# Mutational analysis of a minibinder against a MarR family regulator

The target is a MarR family winged helix-turn-helix transcriptional regulator from Thermodesulfobacteriota.

Target sequence: MKYADGEMLHEFFKAIYGAWKSVEEVEESIHMESGMSRAQKINLAHLISAGPMTVSDLAFKRGVSRQSVQVGVGSMVEQGYVQLIENPRHKKAKLVQVTSHGRELYELSEKAENEIIEKAFPKFAAEDVSNATSLLNMVREKLEKLEPKVLKMRQED

Starting binder sequence: MRRGRYEDVDNFTVRDFIELFYELKAKGALDSETVFIYGRAVRAKQRGDKRTLRVALRKLARKLE

This is the structural model for those sequences.
């Protein structure tokens, strides 16, 4: 079995970027907009999956700044999607908890988006999509294990 | 019955949105189209886009009739 060379990998990475940009363009053209932004959905998904947590915990799980999450959580509190509850471990650091309304709207929004994706996008063979998804997940996992320090040391060699 | 409530968008609050959501749910009206219209109303309120909000709220009110 032969391994892909640098040129093949570079073209593959360009293909990933191009495919994602095309997906974004289609989603935008069909106004695929729920009452929740992509960032809000990511926050809610973490809170639904892992339960209540601090803004700092959520920022850590997302790999984004605490300040960015703080703003997003504030917006979600104002919209009734989450609430702040007392933290038995830290009286100063409140826990962000999904409300019943936030959970229900999240679930309905996901269902509605799945339905419009099915209608608006071209048909793809399920086996092809499944195989591509597995391949992309493997690529992501391998790259996430590659430490930035290792990359820097290789370049210095 | 509730047309006046949905025409005064300046006074349409988060509580009003949540009440509307559960009224739609009780009517069995939360299909995909309705969910997207509801989302559009929420974002229009956030942006201060009164025209879009008014149109969306009228469409949602019709779902309750």
């Amino acid at each position: 079995m032969k391994y892909a060379d640098g040129e093949m990998l570079h073209e593959f990475f360009k293909a990933i970027y191009g495919a994602w940009k095309s997906v974004e363009e289609v989603e935008e053209s069909i106004h695929m907009e729920s009452g929740m932004s992509r960032a809000q959905k990511i926050n809610l998904a973490h809170l639904i999956s892992a339960g209540p947590m601090t803004v700092s915990d959520l920022a850590f799980k997302r790999g984004v700044s605490r300040q960015s999450v703080q703003v997003g959580v504030g917006s979600m509190v104002e919209q009734g999607y989450v609430q702040l509850i007392e933290n038995p471990r830290h009286k100063k650091a409140k826990l962000v908890q999904v409300t019943s309304h936030g959970r229900e709207l999240y679930e309905l929004s996901e269902k509605a988006e799945n339905e419009i994706i099915e209608k608006a996008f071209p048909k793809f063979a399920a086996e092809d999509v499944s195989n591509a998804t597995s391949l992309l997940n493997m690529v992501r996992e391998k790259l996430e294990k590659l430490e930035p320090k290792v990359l820097k040391m290789r370049q210095e060699d | 019955m509730r047309r006046g409530r949905y025409e005064d968008v300046d006074n349409f609050t988060v509580r009003d949105f949540i009440e509307l959501f559960y009224e739609l749910k009780a009517k069995g009206a939360l299909d995909s189209e309705t969910v997207f219209i509801y989302g559009r109303a929420v974002r229009a309120k956030q942006r201060g886009d009164k025209r879009t909000l008014r149109v969306a709220l009228r469409k949602l009110a019709r779902k309750l009739e």

All structures and binding effects described here are computed predictions, not measurements.

## 1. S32T, G39I and Q46A

The candidate combining S32T, G39I and Q46A scores far below the starting design. No reliable binding mode emerges, so the cause is uncertain. Alanine cannot keep the hydrogen bonds from binder Gln46 to target Ser75 and Gln79, and a branched isoleucine may crowd target Ser34 and Gly35.

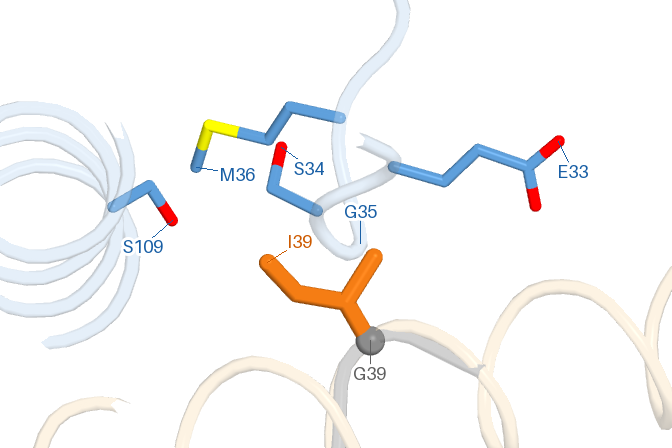
G39I overlaid on the earlier pose, with the old residue gray, the new one orange and target Glu33 to Met36 and Ser109 blue. In every panel, a dashed line is a polar contact in that particular model; some don't hold up in repeat predictions, and the text doesn't count them.

## 2. S32T and R43K

With S32T and R43K, predicted affinity is essentially unchanged, and the starting design remains the running best. Binder Thr32 keeps the hydrogen bond to target Glu115 and adds contact with Ile116, while binder Tyr22 gains a hydrogen bond to target Glu104. Replacing binder Arg43 removes a salt bridge to target Glu33 and a hydrogen bond to the Ser34 backbone. Gains and losses may cancel.

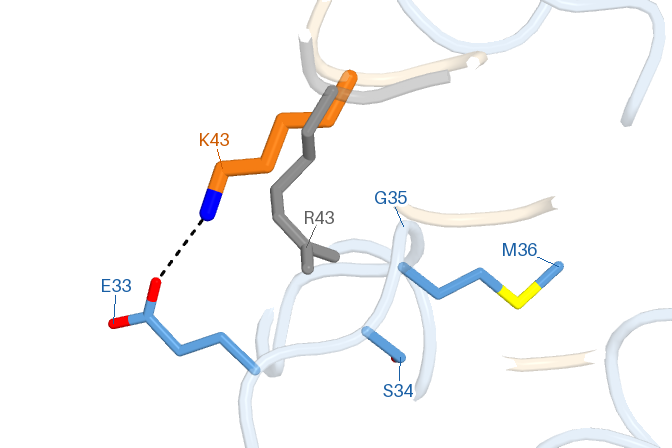
R43K beside target Glu33, Ser34, Gly35 and Met36.

## 3. F21I and Y22F

Together, F21I and Y22F are predicted to diminish binding. Binder Phe21 originally rests against target His101, Glu104, Leu105 and Leu108, with binder Tyr22 against Glu104. The candidate docks differently, placing the new side chains against target Lys111, Ala112 and Ile116. The broad ring at position 21 may help set the original orientation, although neither mutation is tested alone.

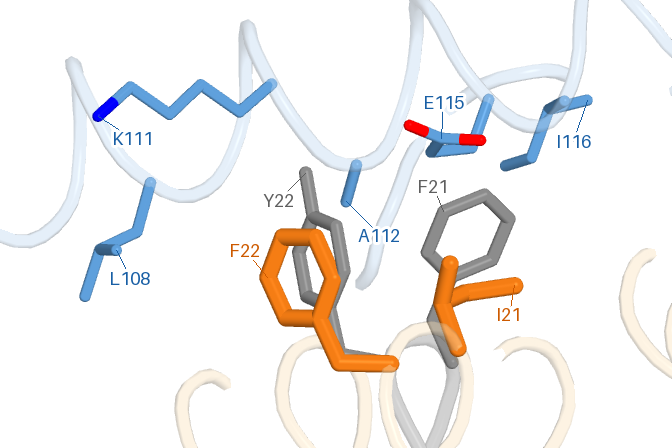
F21I and Y22F near target Lys111, Ala112 and Ile116, with the old binder overlaid on the new pose.

## 4. K25R, L30R and F36Y

Predicted affinity is far lower with K25R, L30R and F36Y, and the binder cannot be placed with confidence. The mutations alter a salt bridge to target Glu104, put a charge where binder Leu30 met target Leu108, and add a hydroxyl to a ring lying against target Ala112 and Ile116. Added polarity may suit these nonpolar contacts poorly.

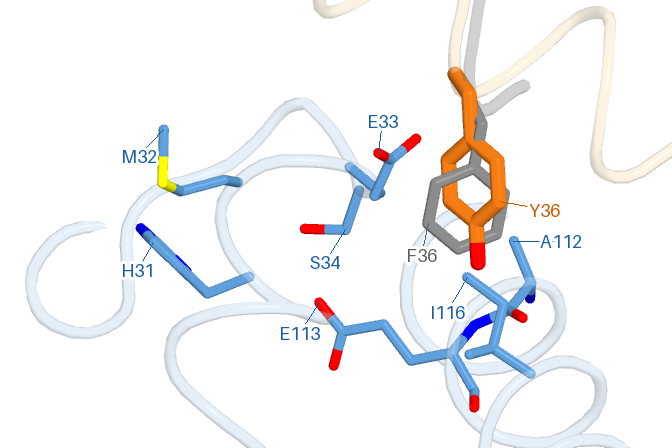
F36Y among target Glu33, Ala112, Glu113 and Ile116.

## 5. L30M, G39Q and A56L

The candidate carrying L30M, G39Q and A56L outperforms the starting design in silico and becomes the running best. Binder Gly39 only grazes the target, whereas Gln39 hydrogen bonds to target Ser109 and the Ser34 backbone and fits against Gly35, Met36 and Leu105. Binder Met30 preserves the contact with target Leu108, and binder Leu56 lies off the interface. Filling a gap with an amide that finds polar partners is the likeliest explanation, though G39Q is not isolated.

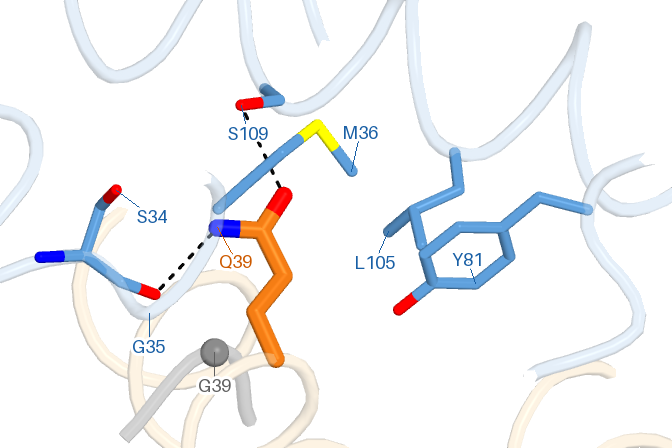
G39Q among target Ser34, Gly35, Met36, Tyr81, Leu105 and Ser109.

## 6. S32T and I37A

Adding S32T and I37A is predicted to boost binding, and both are carried into the new running best. Like serine, binder Thr32 touches target Ala112 and hydrogen bonds to Glu115, but with an extra methyl group it also reaches Ile116. Nearby, binder Val35 gains contact with target Ala112. Binder position 37 has no stable target contact before or after, although an indirect contribution remains possible.

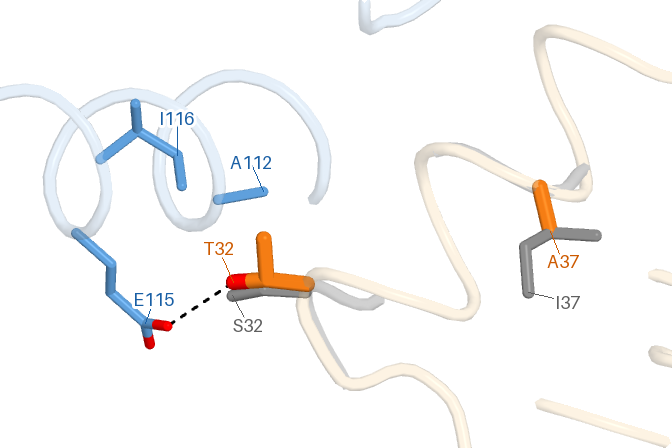
S32T and I37A with target Ala112, Glu115 and Ile116.

## 7. M1L and D16N

M1L with D16N scores about level with the running best and is not retained. Neither binder position, at the N-terminus or in helix 1, engages the target with either side chain.

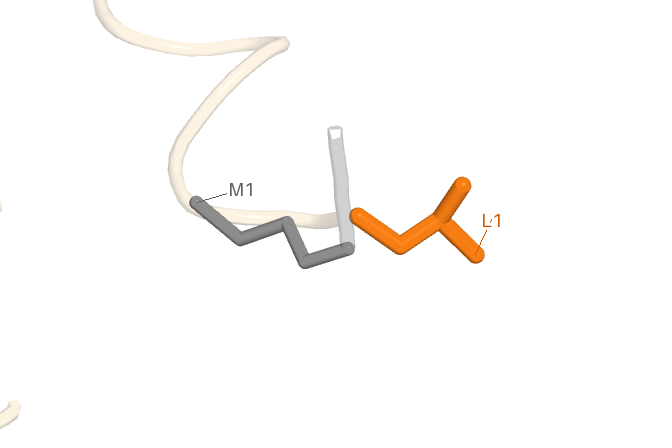
M1L, with no target residue close enough to show.

## 8. R5A and F17L

R5A and F17L leave predicted affinity much the same, so the running best stands. Both positions lie outside the interface. Elsewhere, binder Tyr22, Lys25 and Val42 gain contacts and binder Arg40 loses one with target Ser34, without evident net benefit.

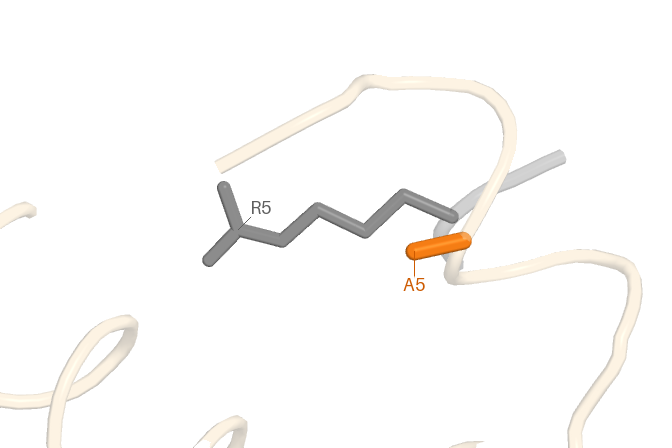
R5A, with no target residue in drawing range.

## 9. Y22L and Y38D

The Y22L and Y38D candidate greatly underperforms the running best in silico. Binder Tyr22 hydrogen bonds to target Glu104, while binder Tyr38 hydrogen bonds to target His101 and covers Leu105. After mutation, binder Leu22 has no lasting contact and Asp38 only brushes target Leu105. Binder Gln39 also loses its bond to the target Ser34 backbone. The shorter side chains probably cannot span the distance that the tyrosines bridge.

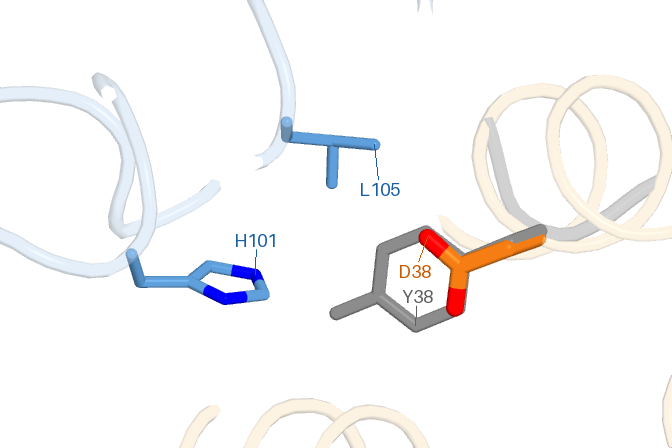
Y38D opposite target His101 and Leu105.

## 10. Y38E, Q39M and Q46I

Combining Y38E, Q39M and Q46I sharply lowers predicted affinity and yields no dependable model of the complex. The nonpolar replacements cannot reproduce the hydrogen bonds from binder Gln39 to target Ser34 and Ser109, or from binder Gln46 to target Ser75, Glu78 and Gln79. The ring against target His101 and Leu105 also disappears. Any of these losses could contribute.

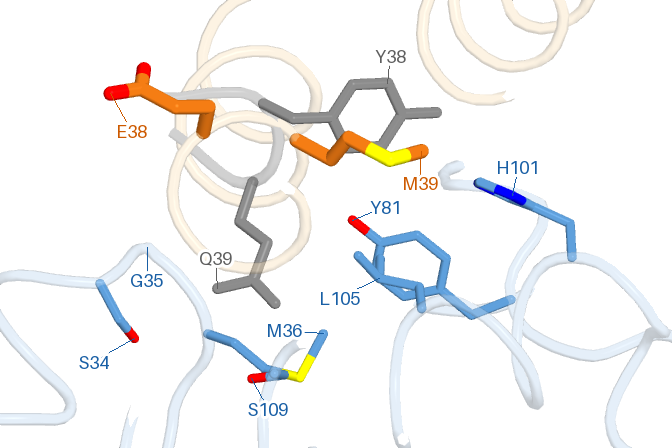
Q39M and Y38E overlaid on the earlier pose, near target Ser34, His101, Leu105 and Ser109.

## 11. V14T and Q39W

With V14T and Q39W, the design scores far below the running best. Binder Thr14 gains a hydrogen bond to the target Glu78 backbone, and binder Trp39 reaches target Tyr81 while still bonding to Ser109. However, position 39 loses its bond to the target Ser34 backbone, and binder Tyr38 loses its bond to target His101. Binder Val35 and Phe36 also give up contacts, suggesting that the bulky indole disturbs the fit of helix 2.

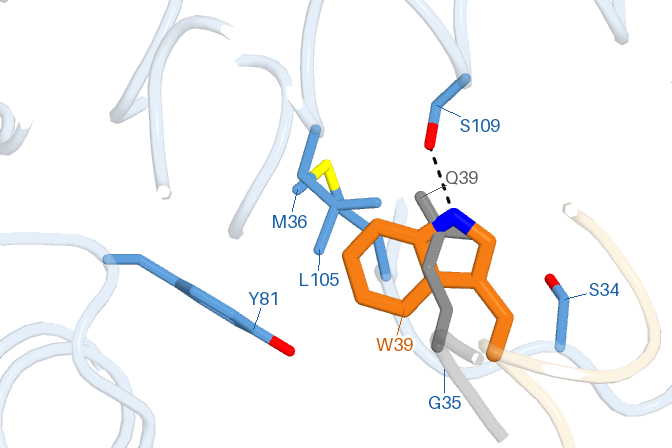
Q39W among target Ser34, Gly35, Met36, Tyr81, Leu105 and Ser109.

## 12. R15E, Q39K and Q46H

R15E, Q39K and Q46H are predicted to diminish binding severely, leaving the binder's placement uncertain. Binder Arg15 makes no stable target contact, so the glutamine replacements are the likelier causes. Lysine would bring a charge near target Met36 and Leu105, and histidine may not reach the partners of binder Gln46.

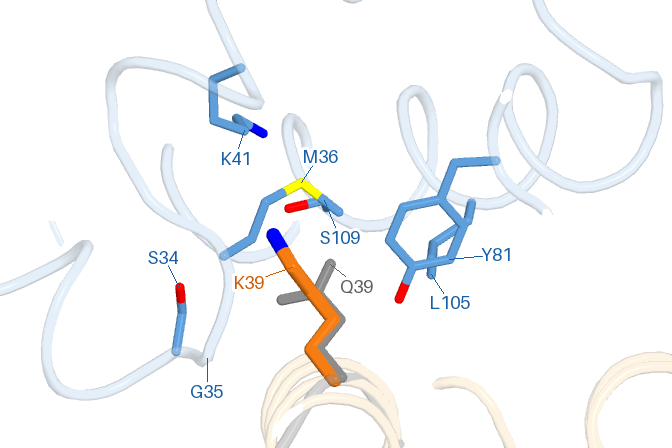
Q39K overlaid on the earlier pose, near target Ser34, Met36, Lys41, Leu105 and Ser109.

## 13. R5A, E7D and D16N

No appreciable change in binding is predicted for R5A, E7D and D16N, and none is kept. These binder positions remain off the interface, which probably explains their tolerance of altered charge or length.

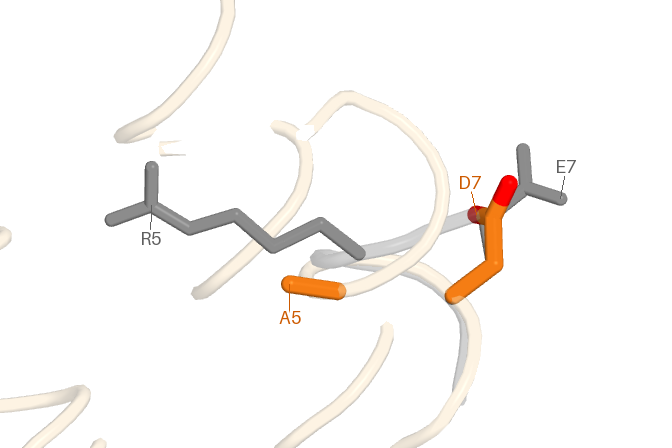
R5A and E7D, with no target residue near enough to draw.

## 14. M1L, Q39K and Q46H

Predicted affinity is much lower with M1L, Q39K and Q46H, and no binding mode is well defined. Because M1L is tolerated in candidate 7, the result points to the pair shared with candidate 12. Loss of the hydrogen-bonding amides is a plausible cause, but the two positions cannot be separated.

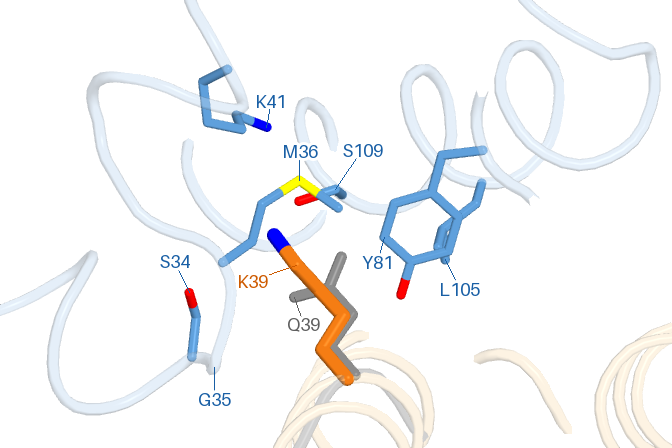
Q39K superimposed on the earlier pose, beside target Ser34, Met36, Tyr81 and Ser109.

## 15. M30I, T32D and V42Q

The candidate with M30I, T32D and V42Q scores far below the running best and has no trustworthy docked structure. Aspartate would place a negative charge where binder Thr32 bonds to target Glu115, making repulsion plausible. The other mutations could disturb the contacts of binder Met30 and Val42 with target Leu108 and Gln79, respectively.

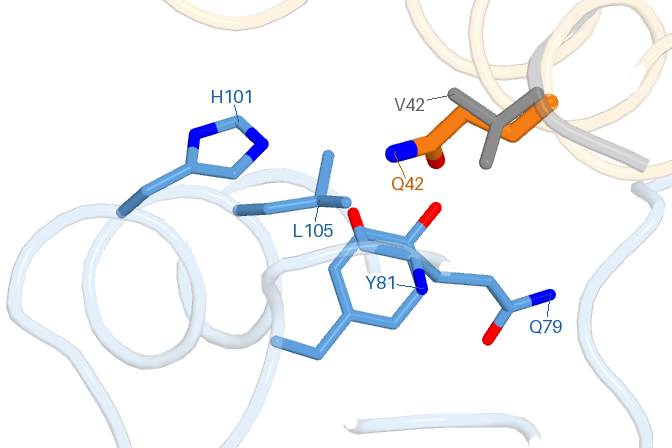
V42Q overlaid on the earlier pose, near target Gln79, Tyr81, His101 and Leu105.

## 16. V35P and V42I

In silico, V35P with V42I underperforms by a wide margin, and the binder's position is unresolved. Binder Val35 nestles against target Leu108, Ser109 and Ala112. Proline lacks a backbone NH and may distort helix 2 here, while the larger Ile42 of the binder could crowd target Gln79.

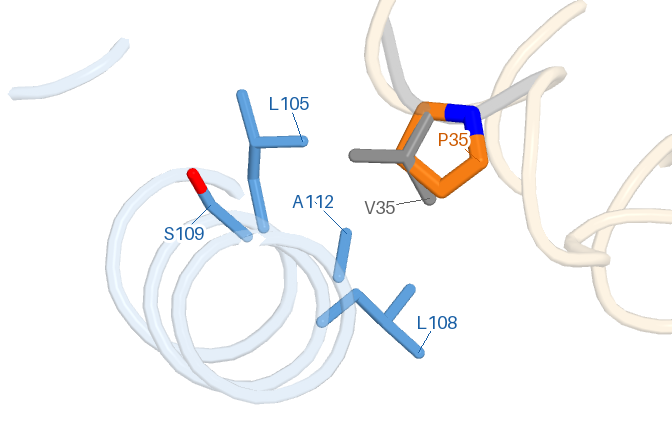
V35P overlaid on the earlier pose, facing target Leu105, Leu108, Ser109 and Ala112.

## 17. M30N and R43A

M30N with R43A scores on a par with the running best and is not adopted. Binder Asn30 still meets target Leu108, while binder Ala43 largely gives up arginine's contact with target Gly35. Binder Gln46 trades a hydrogen bond for packing at target Ser75. Neither long side chain removed here appears essential.

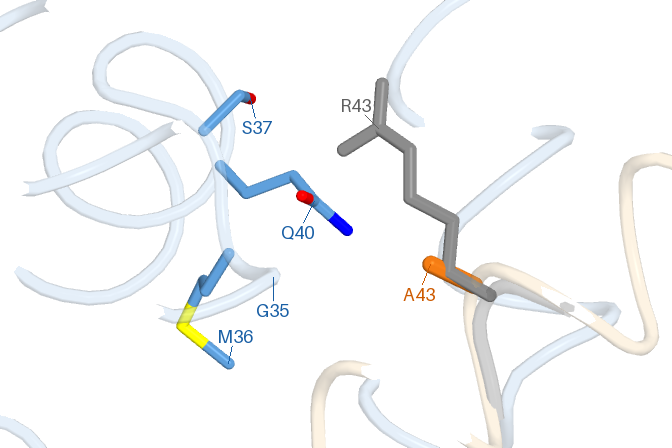
R43A beside target Gly35, Met36, Ser37 and Gln40.

## 18. K25L and R43Y

K25L and R43Y give far lower predicted affinity, with no convincing bound arrangement. Leucine cannot form the salt bridge from binder Lys25 to target Glu104. Binder position 43 tolerates lysine and alanine in other candidates, so the missing bridge or a rigid ring crowding target Gly35 is a likelier cause than the loss of arginine.

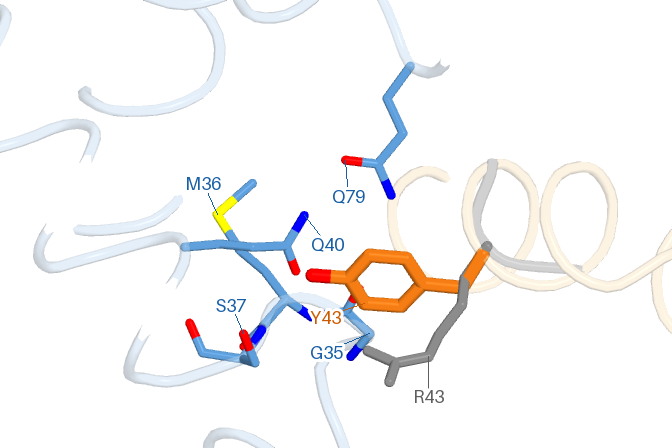
R43Y overlaid on the earlier pose, near target Gly35, Met36, Ser37, Gln40 and Gln79.

## Final design and predicted preferences

Candidate 6 is the best overall. It carries L30M, S32T, I37A, G39Q and A56L, scores far above the starting design and has a confidently modelled interface.

Final binder sequence: MRRGRYEDVDNFTVRDFIELFYELKAKGAMDTETVFAYQRAVRAKQRGDKRTLRVLLRKLARKLE

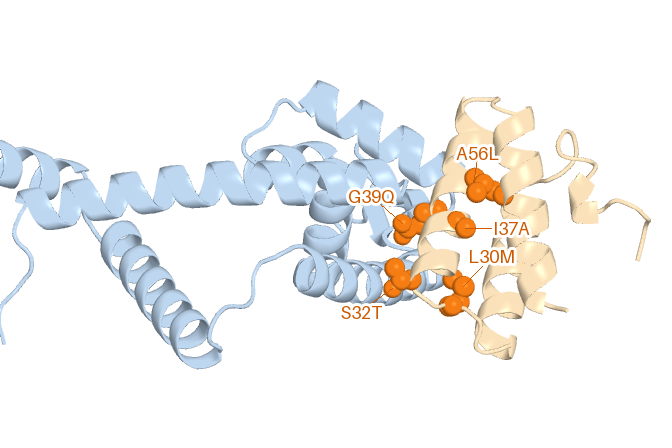
The final complex, with the target pale blue, the binder pale orange and side chains that differ from the start as orange spheres.

The predictions favor a binder whose helix 2 combines close packing with uncharged hydrogen-bonding groups. That means glutamine at 39 between target Ser34 and Ser109, glutamine at 46 beside target Ser75 and Gln79, tyrosine at 38 against target His101, and threonine at 32 beside target Glu115 and Ile116. Binder Val35 and Phe36 supply nonpolar packing around target Ala112, and binder Val42 meets target Gln79. From helix 1, aromatic Phe21 covers target Leu105 and Leu108, while binder Tyr22 and Lys25 pair with target Glu104.

Because the mutations come in groups, individual liabilities are inferred. The predictions disfavor nonpolar, charged or aromatic replacements for the two glutamines, acidic residues at binder positions 32 and 38, proline in helix 2, and loss of the helix 1 rings or salt bridge. Binder positions 30 and 43 accept some smaller side chains, and the tested N-terminal mutations offer no clear predicted gain.